# Fitting a minibinder to a DUF3108 protein

An arginine on one loop of our target meets the starting binder through both its backbone and its charged side chain. Beside it lies a largely hydrophobic surface, built from strands and short helices and rimmed by polar loops. The target is a DUF3108 domain-containing protein from Sphaerotilaceae, and the binder is a helical miniprotein of 63 residues.

Here is the target: MQALRPLLLALSLATSAALAAPSQSLDQYEIKPERAPQGQLVNYIKSNLDGSKRLVLSLYFAKPFEVEALKVEGDGRYIAHVQAKLDPQTLTATWMRSFNGLENGPGKQRLQMQMDGSAQRLVASVAGTQMPVAPSHLPAHVYNFDLSSLNLTLPLLKNPRADFTIGLIDPDFAALRTRFKPNAGELEGLFIDKGQAQFRYLRDEELDGVPTHRFEVGGPAFGGVTGTLWVNAKDRLIERFEHALPDNPDWKSFKLSRISERAMDAAAWEAFKAASVQRAMGLVEAE

And here is the starting binder: MSEEKIREAKRLVVAAVLGPRLRAAFTKEDIQVLKDYAEYVKEKFGEENQAYQLAMDIVEDNE

A model of the two together, with the target as the first chain:
Amino acid sequence: MQALRPLLLALSLATSAALAAPSQSLDQYEIKPERAPQGQLVNYIKSNLDGSKRLVLSLYFAKPFEVEALKVEGDGRYIAHVQAKLDPQTLTATWMRSFNGLENGPGKQRLQMQMDGSAQRLVASVAGTQMPVAPSHLPAHVYNFDLSSLNLTLPLLKNPRADFTIGLIDPDFAALRTRFKPNAGELEGLFIDKGQAQFRYLRDEELDGVPTHRFEVGGPAFGGVTGTLWVNAKDRLIERFEHALPDNPDWKSFKLSRISERAMDAAAWEAFKAASVQRAMGLVEAE
Amino acid sequence: MSEEKIREAKRLVVAAVLGPRLRAAFTKEDIQVLKDYAEYVKEKFGEENQAYQLAMDIVEDNE
Repeated sequence: MQALRPLLLALSLATSAALAAPSQSLDQYEIKPERAPQGQLVNYIKSNLDGSKRLVLSLYFAKPFEVEALKVEGDGRYIAHVQAKLDPQTLTATWMRSFNGLENGPGKQRLQMQMDGSAQRLVASVAGTQMPVAPSHLPAHVYNFDLSSLNLTLPLLKNPRADFTIGLIDPDFAALRTRFKPNAGELEGLFIDKGQAQFRYLRDEELDGVPTHRFEVGGPAFGGVTGTLWVNAKDRLIERFEHALPDNPDWKSFKLSRISERAMDAAAWEAFKAASVQRAMGLVEAE
Repeated sequence: MSEEKIREAKRLVVAAVLGPRLRAAFTKEDIQVLKDYAEYVKEKFGEENQAYQLAMDIVEDNE
């Protein structure tokens, strides 16, 4: 009777440890809505490191813990619209909607992907196909923001000059390329937890006259390949982010460069989106 | 349509949504699987179903 009780306790602890909640770096953050980006638009160019394959990424922050992204390719023919909301307790996007193609005009833009759930279990879905994933680390950042979702959490860091860590959730692009034999669970394994992305504070430096905090980016989420993040020292949003590994295999590499920012309310944002869509459609209606 | 073909079609839809370069590598056989899937979904759930509409978008982009 004797060894059984210690064994049962050990199994309980081992089982709990094997199924334990994700690791966390949430203590690196001070969750204050007033520090979160809001009432503003920030624009970026996404490209390869050499500047090729340009996409304009516009991020609108209506209120704390929310973002809308508008993505327009250089020739204007591709438009994507993404909406996301963070759970303030975990700083993880537990709700996301991604639309591809042309605008909310009649029948032109379709919901292509969504994310739902909790920090313990996120579910990506495409046309009813569900791809669950359990983050191993919180906060967890999710693919469909071209790594720009850092803007939702960077201003909340307690120390803008200290190392910090996030979890990263991505499609398993290697499994998607095999198309016949994805990882275990086939459809369930098509979104994966890549583990930690680790940001090491290097120094303050000016980038083209802009004061920044510079970080080296690495960790398991990037397979040990390093990149560089420059955070604007004033608003604590991304100024530039560079990595040799692309966030999506349509690109050869990853570069995000801020081009502008401004205060913006909801009405101005709706007008901005509508104008972008009209340009993309070639204004057929202007005939 | 077999369960295995349905799973294959769903994977092709996911790949196409997540990676346009992956879609560019689709074979004629992949497109046929998507056509069969679209017809299956249309018959069972109707033309308003999101899976039907996405599958047909992918097929039309490859034709």

Every structure and effect we discuss is a model's prediction, unverified by experiment. Each design is built on the best one so far, the current lead, and judged against it.

## The first helix and its surroundings

For V14W, the model predicts severely impaired binding. The binder's Val14, on the first helix, nestles among the target's Val126, Thr129, Met131 and Leu176. With tryptophan there, the binder cannot be placed reliably, which suggests too little room for so large a ring.

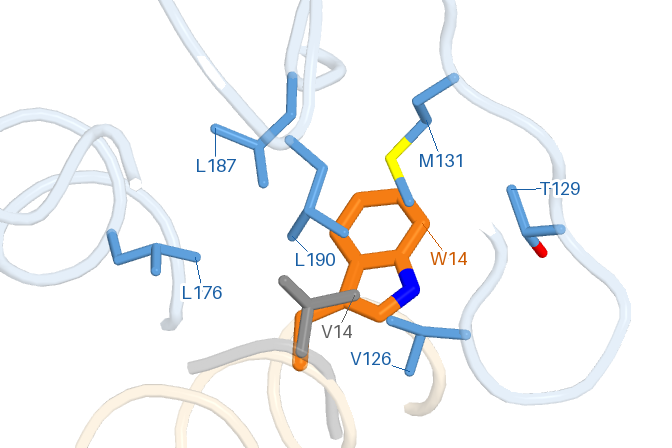
V14W, with the old side chain in gray, the new one in orange, and target residues including Val126, Thr129, Met131 and Leu176 in blue. The close-ups each come from a single predicted structure, whose polar contacts are dashed; the discussion ignores those that don't recur across predictions.

The T27S swap seems to do nothing much to predicted binding. Thr27, in a binder loop, only grazes the target's Arg179, and serine makes no lasting contact. There is apparently little here to lose, and we keep threonine.

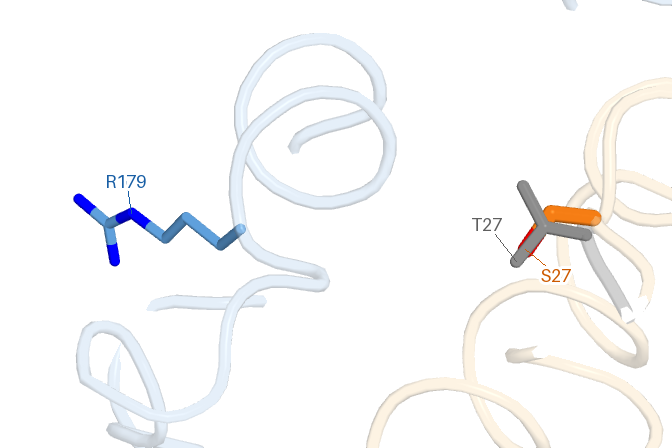
T27S beside the target's Arg179.

Once A15Y is introduced, the modelled interaction stays about as strong. Ala15 on the binder's first helix touches the target's Leu176, while tyrosine also reaches Phe173 and Arg177. But the binder's Leu22 loses its own contact with Arg177, so gain and loss may cancel. Alanine stays.

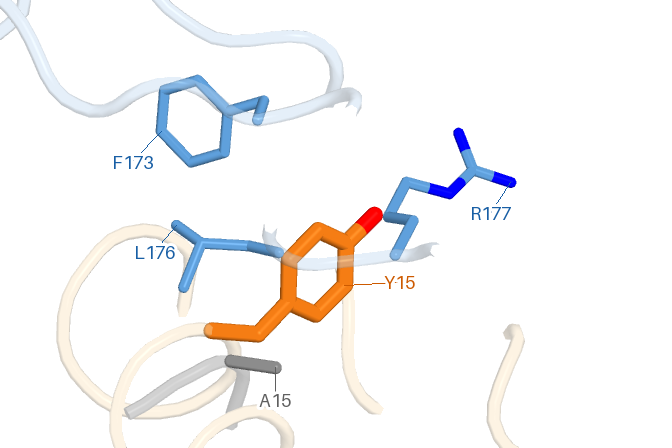
A15Y with the target's Phe173, Leu176 and Arg177.

The Q50E variant is predicted to engage the target about as strongly as the current lead. Gln50, on the binder's fourth helix, hydrogen-bonds to the backbone of the target's Leu111. Glutamate gives that up and merely brushes the target's Ala127, so the bond appears to be worth little. The lead is unchanged.

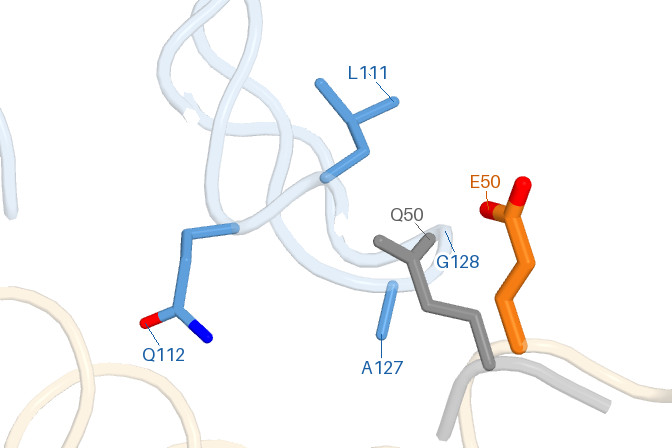
Q50E near the target's Leu111, Gln112 and Ala127.

For V17F, the predicted outcome is a large loss of affinity. Back on the first helix, the binder's Val17 rests against the target's Gln112 and Val126. Phenylalanine leaves the model without a dependable complex. Both side chains are hydrophobic, so size or shape is the likely trouble.

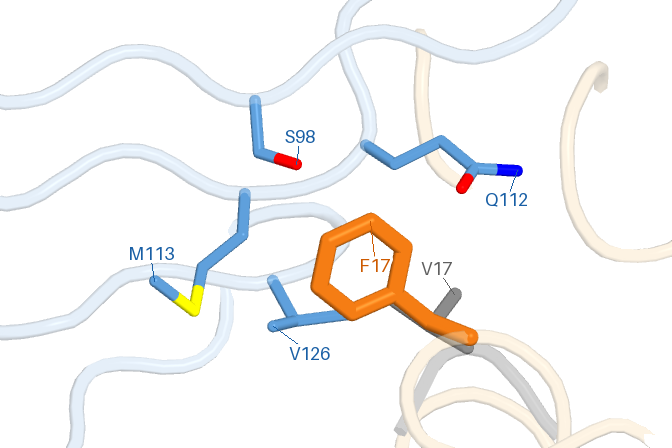
V17F with the target's Gln112, Met113 and Val126.

The expected effect of V17R is that binding gets much weaker. Again the valine's fit against the target's Gln112 and Val126 gives way to an uncertain placement. An aromatic ring and a long, charged chain both fare badly, so I infer that this spot suits something compact.

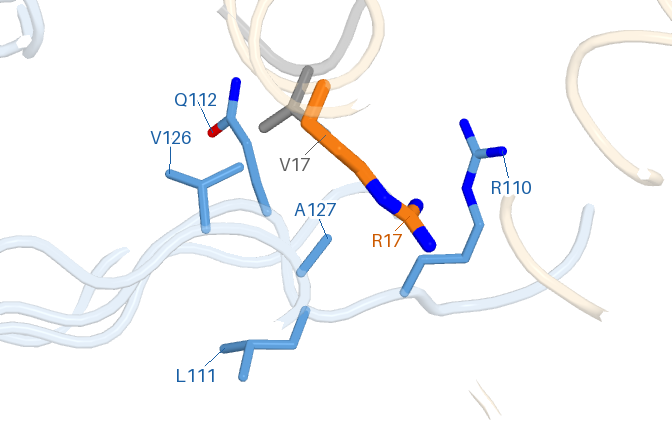
V17R with the target's Arg110, Gln112 and Val126.

For V14I+L18H+D30G, the model predicts greatly impaired binding. In the lead, the binder's Leu18 sits in a pocket lined by the target's Met113, Pro171, Leu176 and Phe191, with binder Val14 packed alongside. Asp30, on the binder's third helix, forms a salt bridge with the target's Arg179, the arginine we began with.

After the swaps, no convincing complex emerges. Isoleucine adds bulk, histidine brings polarity to an oily pocket, and glycine removes a charge and may loosen its helix. We cannot separate those effects, and the starting binder remains our lead.

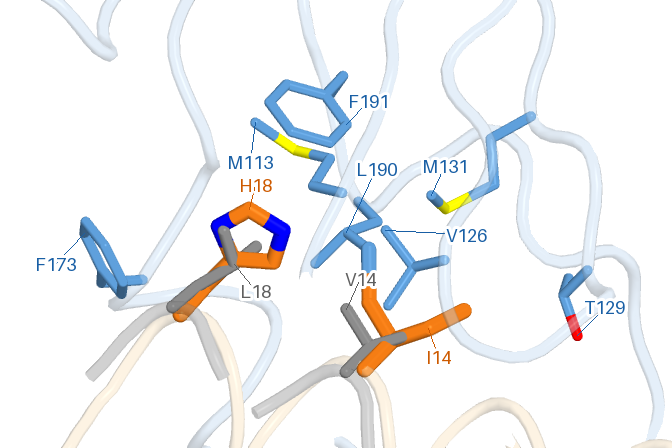
L18H and V14I among the target's Met113, Val126, Thr129, Met131, Phe173 and Phe191.

## The hydrophobic pocket and its rim

The R21A swap seems to help predicted binding, and this design becomes the current lead. Arg21, on the binder's second helix, lies against the target's Asp250 and hydrogen-bonds to it through the binder backbone. Alanine keeps both interactions, so the contacts do not explain the gain. Notice that the arginine has no salt bridge to lose, despite its acidic neighbour.

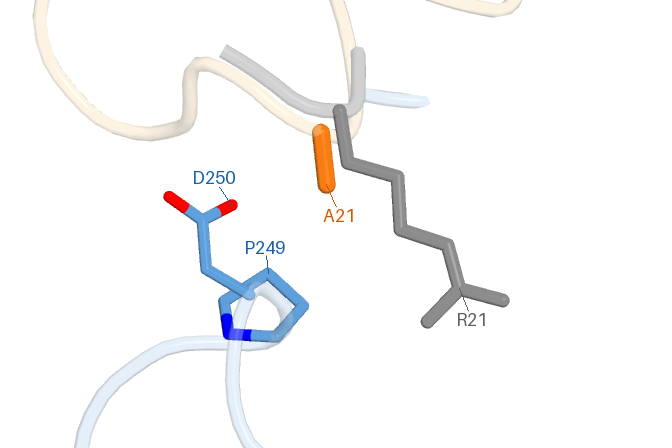
R21A beside the target's Pro249 and Asp250.

Once R7K+L18M+Q53F is introduced, the computed interaction weakens. At binder position 7, on the first helix, lysine skims the target's Leu187 just as arginine does. Binder Met18 keeps leucine's pocket contacts and adds the target's Met113, which leucine no longer reaches in this lead. On the fourth helix, binder Gln53 hydrogen-bonds to the target's Arg110, whereas phenylalanine finds no steady partner. That loss may contribute, as may methionine's flexibility, but neither is tested alone. We keep none of these swaps.

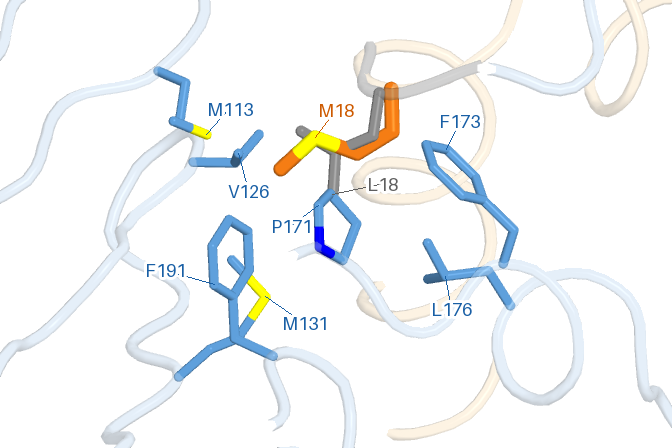
L18M among the target's Met113, Pro171, Leu176 and Phe191.

The L18F variant is predicted to engage the target more strongly than the current lead. Like leucine, phenylalanine touches the target's Pro171, Leu176 and Phe191, and its backbone hydrogen-bonds to Asn248. The ring also reaches the target's Met113, Val126 and Phe173, so it probably fills this partly aromatic pocket more completely. We carry L18F forward with R21A.

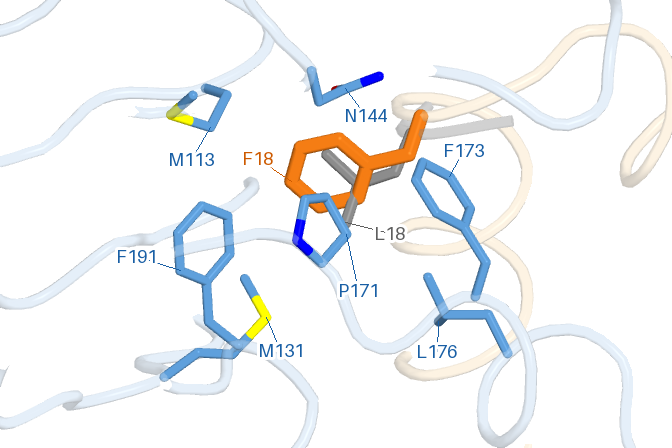
L18F among the target's Met113, Pro171, Phe173, Leu176 and Phe191.

For V14Y+A51L+L54Y, the predicted outcome is a steep loss of affinity. In the lead, binder Val14 occupies its usual niche. On the fourth helix, binder Ala51 just reaches the target's Ala127, and binder Leu54 leans on the target's Arg110 and Gln112. Each swap adds bulk, and the model finds no trustworthy arrangement. Crowding at position 14 would echo V14W, though the other swaps may share the blame.

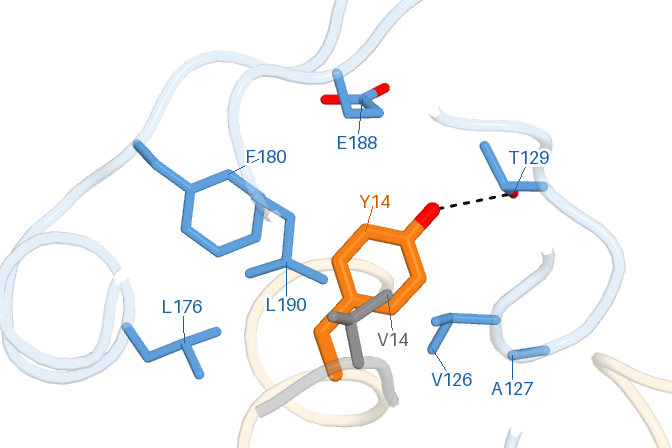
V14Y with the target's Val126, Thr129, Leu176 and Leu190.

With R7M+A51S+Q53M, binding is predicted to get much weaker. In this lead, binder Arg7 hydrogen-bonds to the backbone of the target's Pro182 and lies along Pro182, Asn183, Ala184 and Leu187. Methionine retains only Ala184 and Leu187. Binder Met53 touches the target's Arg110 without glutamine's hydrogen bond, and binder Asp57 loses its packing there, while binder Ser51 gains a hydrogen bond to the target's Ala127 backbone. The lost contacts along the rim may matter, but they do not fully explain so large a drop.

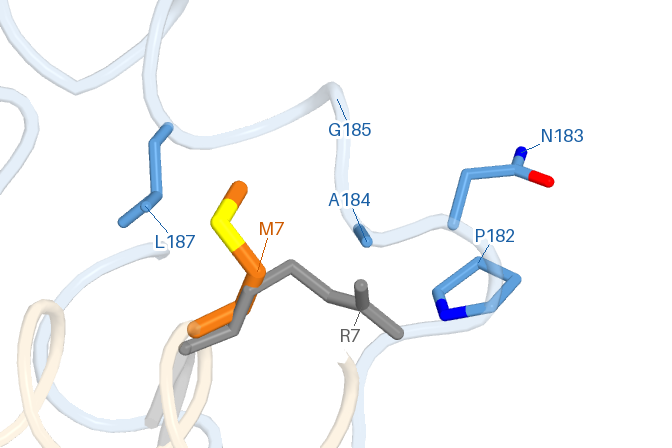
R7M beside the target's Pro182, Asn183, Ala184 and Leu187.

For F18Y, the model predicts impaired binding. Tyrosine still touches the target's Pro171 and Phe173 and picks up Asn144, but it loses Met113, Val126, Leu176 and Phe191. A hydroxyl is costly to bury without a hydrogen-bond partner, and it may draw the ring away from the hydrophobic lining. Phenylalanine stays.

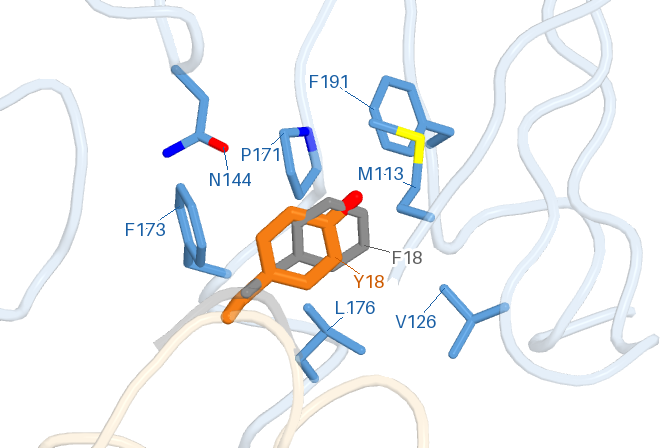
F18Y with the target's Met113, Asn144, Pro171, Phe173 and Phe191.

## The loop around the target's Pro182

The R11F+G19S+Q53I combination seems to help predicted binding, and it becomes the current lead. Just before these swaps, Arg11 on the binder's first helix hydrogen-bonds to the target backbone at Leu176 and Thr178 and touches Pro182. Phenylalanine trades those bonds for broad packing against the target's Leu176, Arg179, Phe180, Pro182, Leu187 and Leu190, a mostly nonpolar patch that should suit a ring.

In the loop after that helix, binder Gly19 hardly meets the target, whereas serine hydrogen-bonds to the target's Asp250. Binder Ile53 stays against the target's Arg110 but gives up glutamine's hydrogen bond, so that bond appears dispensable here. Since the swaps arrive together, none gets individual credit.

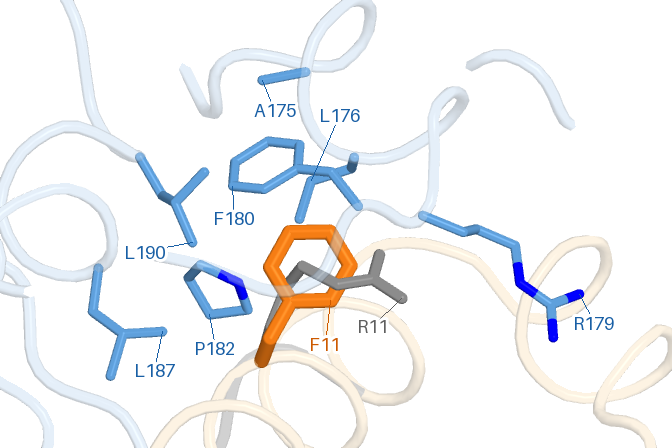
R11F among the target's Leu176, Arg179, Phe180, Pro182, Leu187 and Leu190.

Once R7W is introduced, the predicted interaction persists at about the same strength. Tryptophan covers the target's Pro182, Asn183, Ala184 and Leu187 as arginine does, without the hydrogen bond to Pro182. Covering this stretch may therefore matter more than that bond, which fits methionine's shorter reach earlier. We keep arginine.

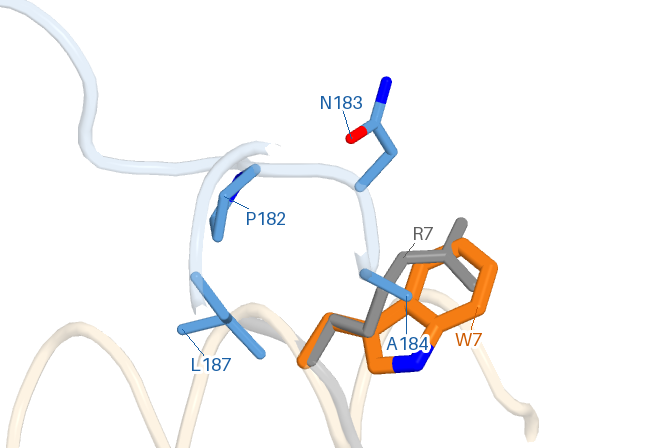
R7W beside the target's Pro182, Asn183, Ala184 and Leu187.

## The whole interface

The best design overall carries R11F+L18F+G19S+R21A+Q53I. It forms a confidently modelled complex and is predicted to bind far better than the starting binder.

Here is its sequence: MSEEKIREAKFLVVAAVFSPALRAAFTKEDIQVLKDYAEYVKEKFGEENQAYILAMDIVEDNE

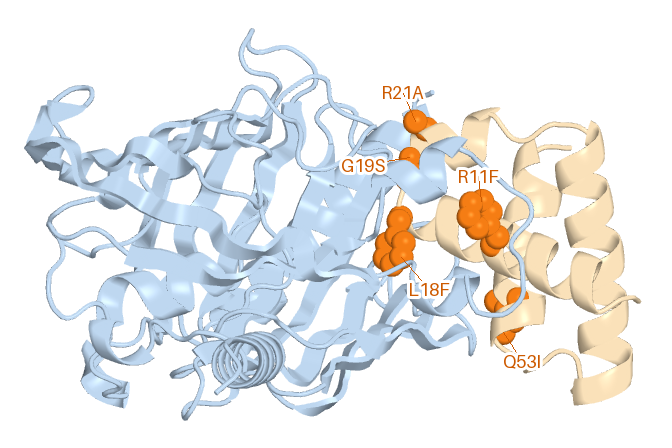
The final complex, with the target in pale blue, the binder in pale orange and the side chains that differ from the start as orange spheres.

So what does this target want? The predictions favor a binder whose first helix presents a hydrophobic face of carefully matched sizes: compact valines at positions 14 and 17, and phenylalanine at 18, in the pocket around the target's Pro171, Phe173 and Phe191. They also favor Phe11, Ser19 and Ile53 on the binder, though only as a group.

Around that core, they prefer alanine to arginine at binder position 21 and accept arginine or tryptophan at 7, along the target's Pro182 loop. The binder's Asp30 and Asp57 keep salt bridges to the target's Arg179 and Arg110, although neither is tested alone. Binder positions 15, 27 and 50 tolerate the swaps we have seen. What the predictions tell us to avoid is bulk at 14, a large or charged side chain at 17, and a polar ring at 18.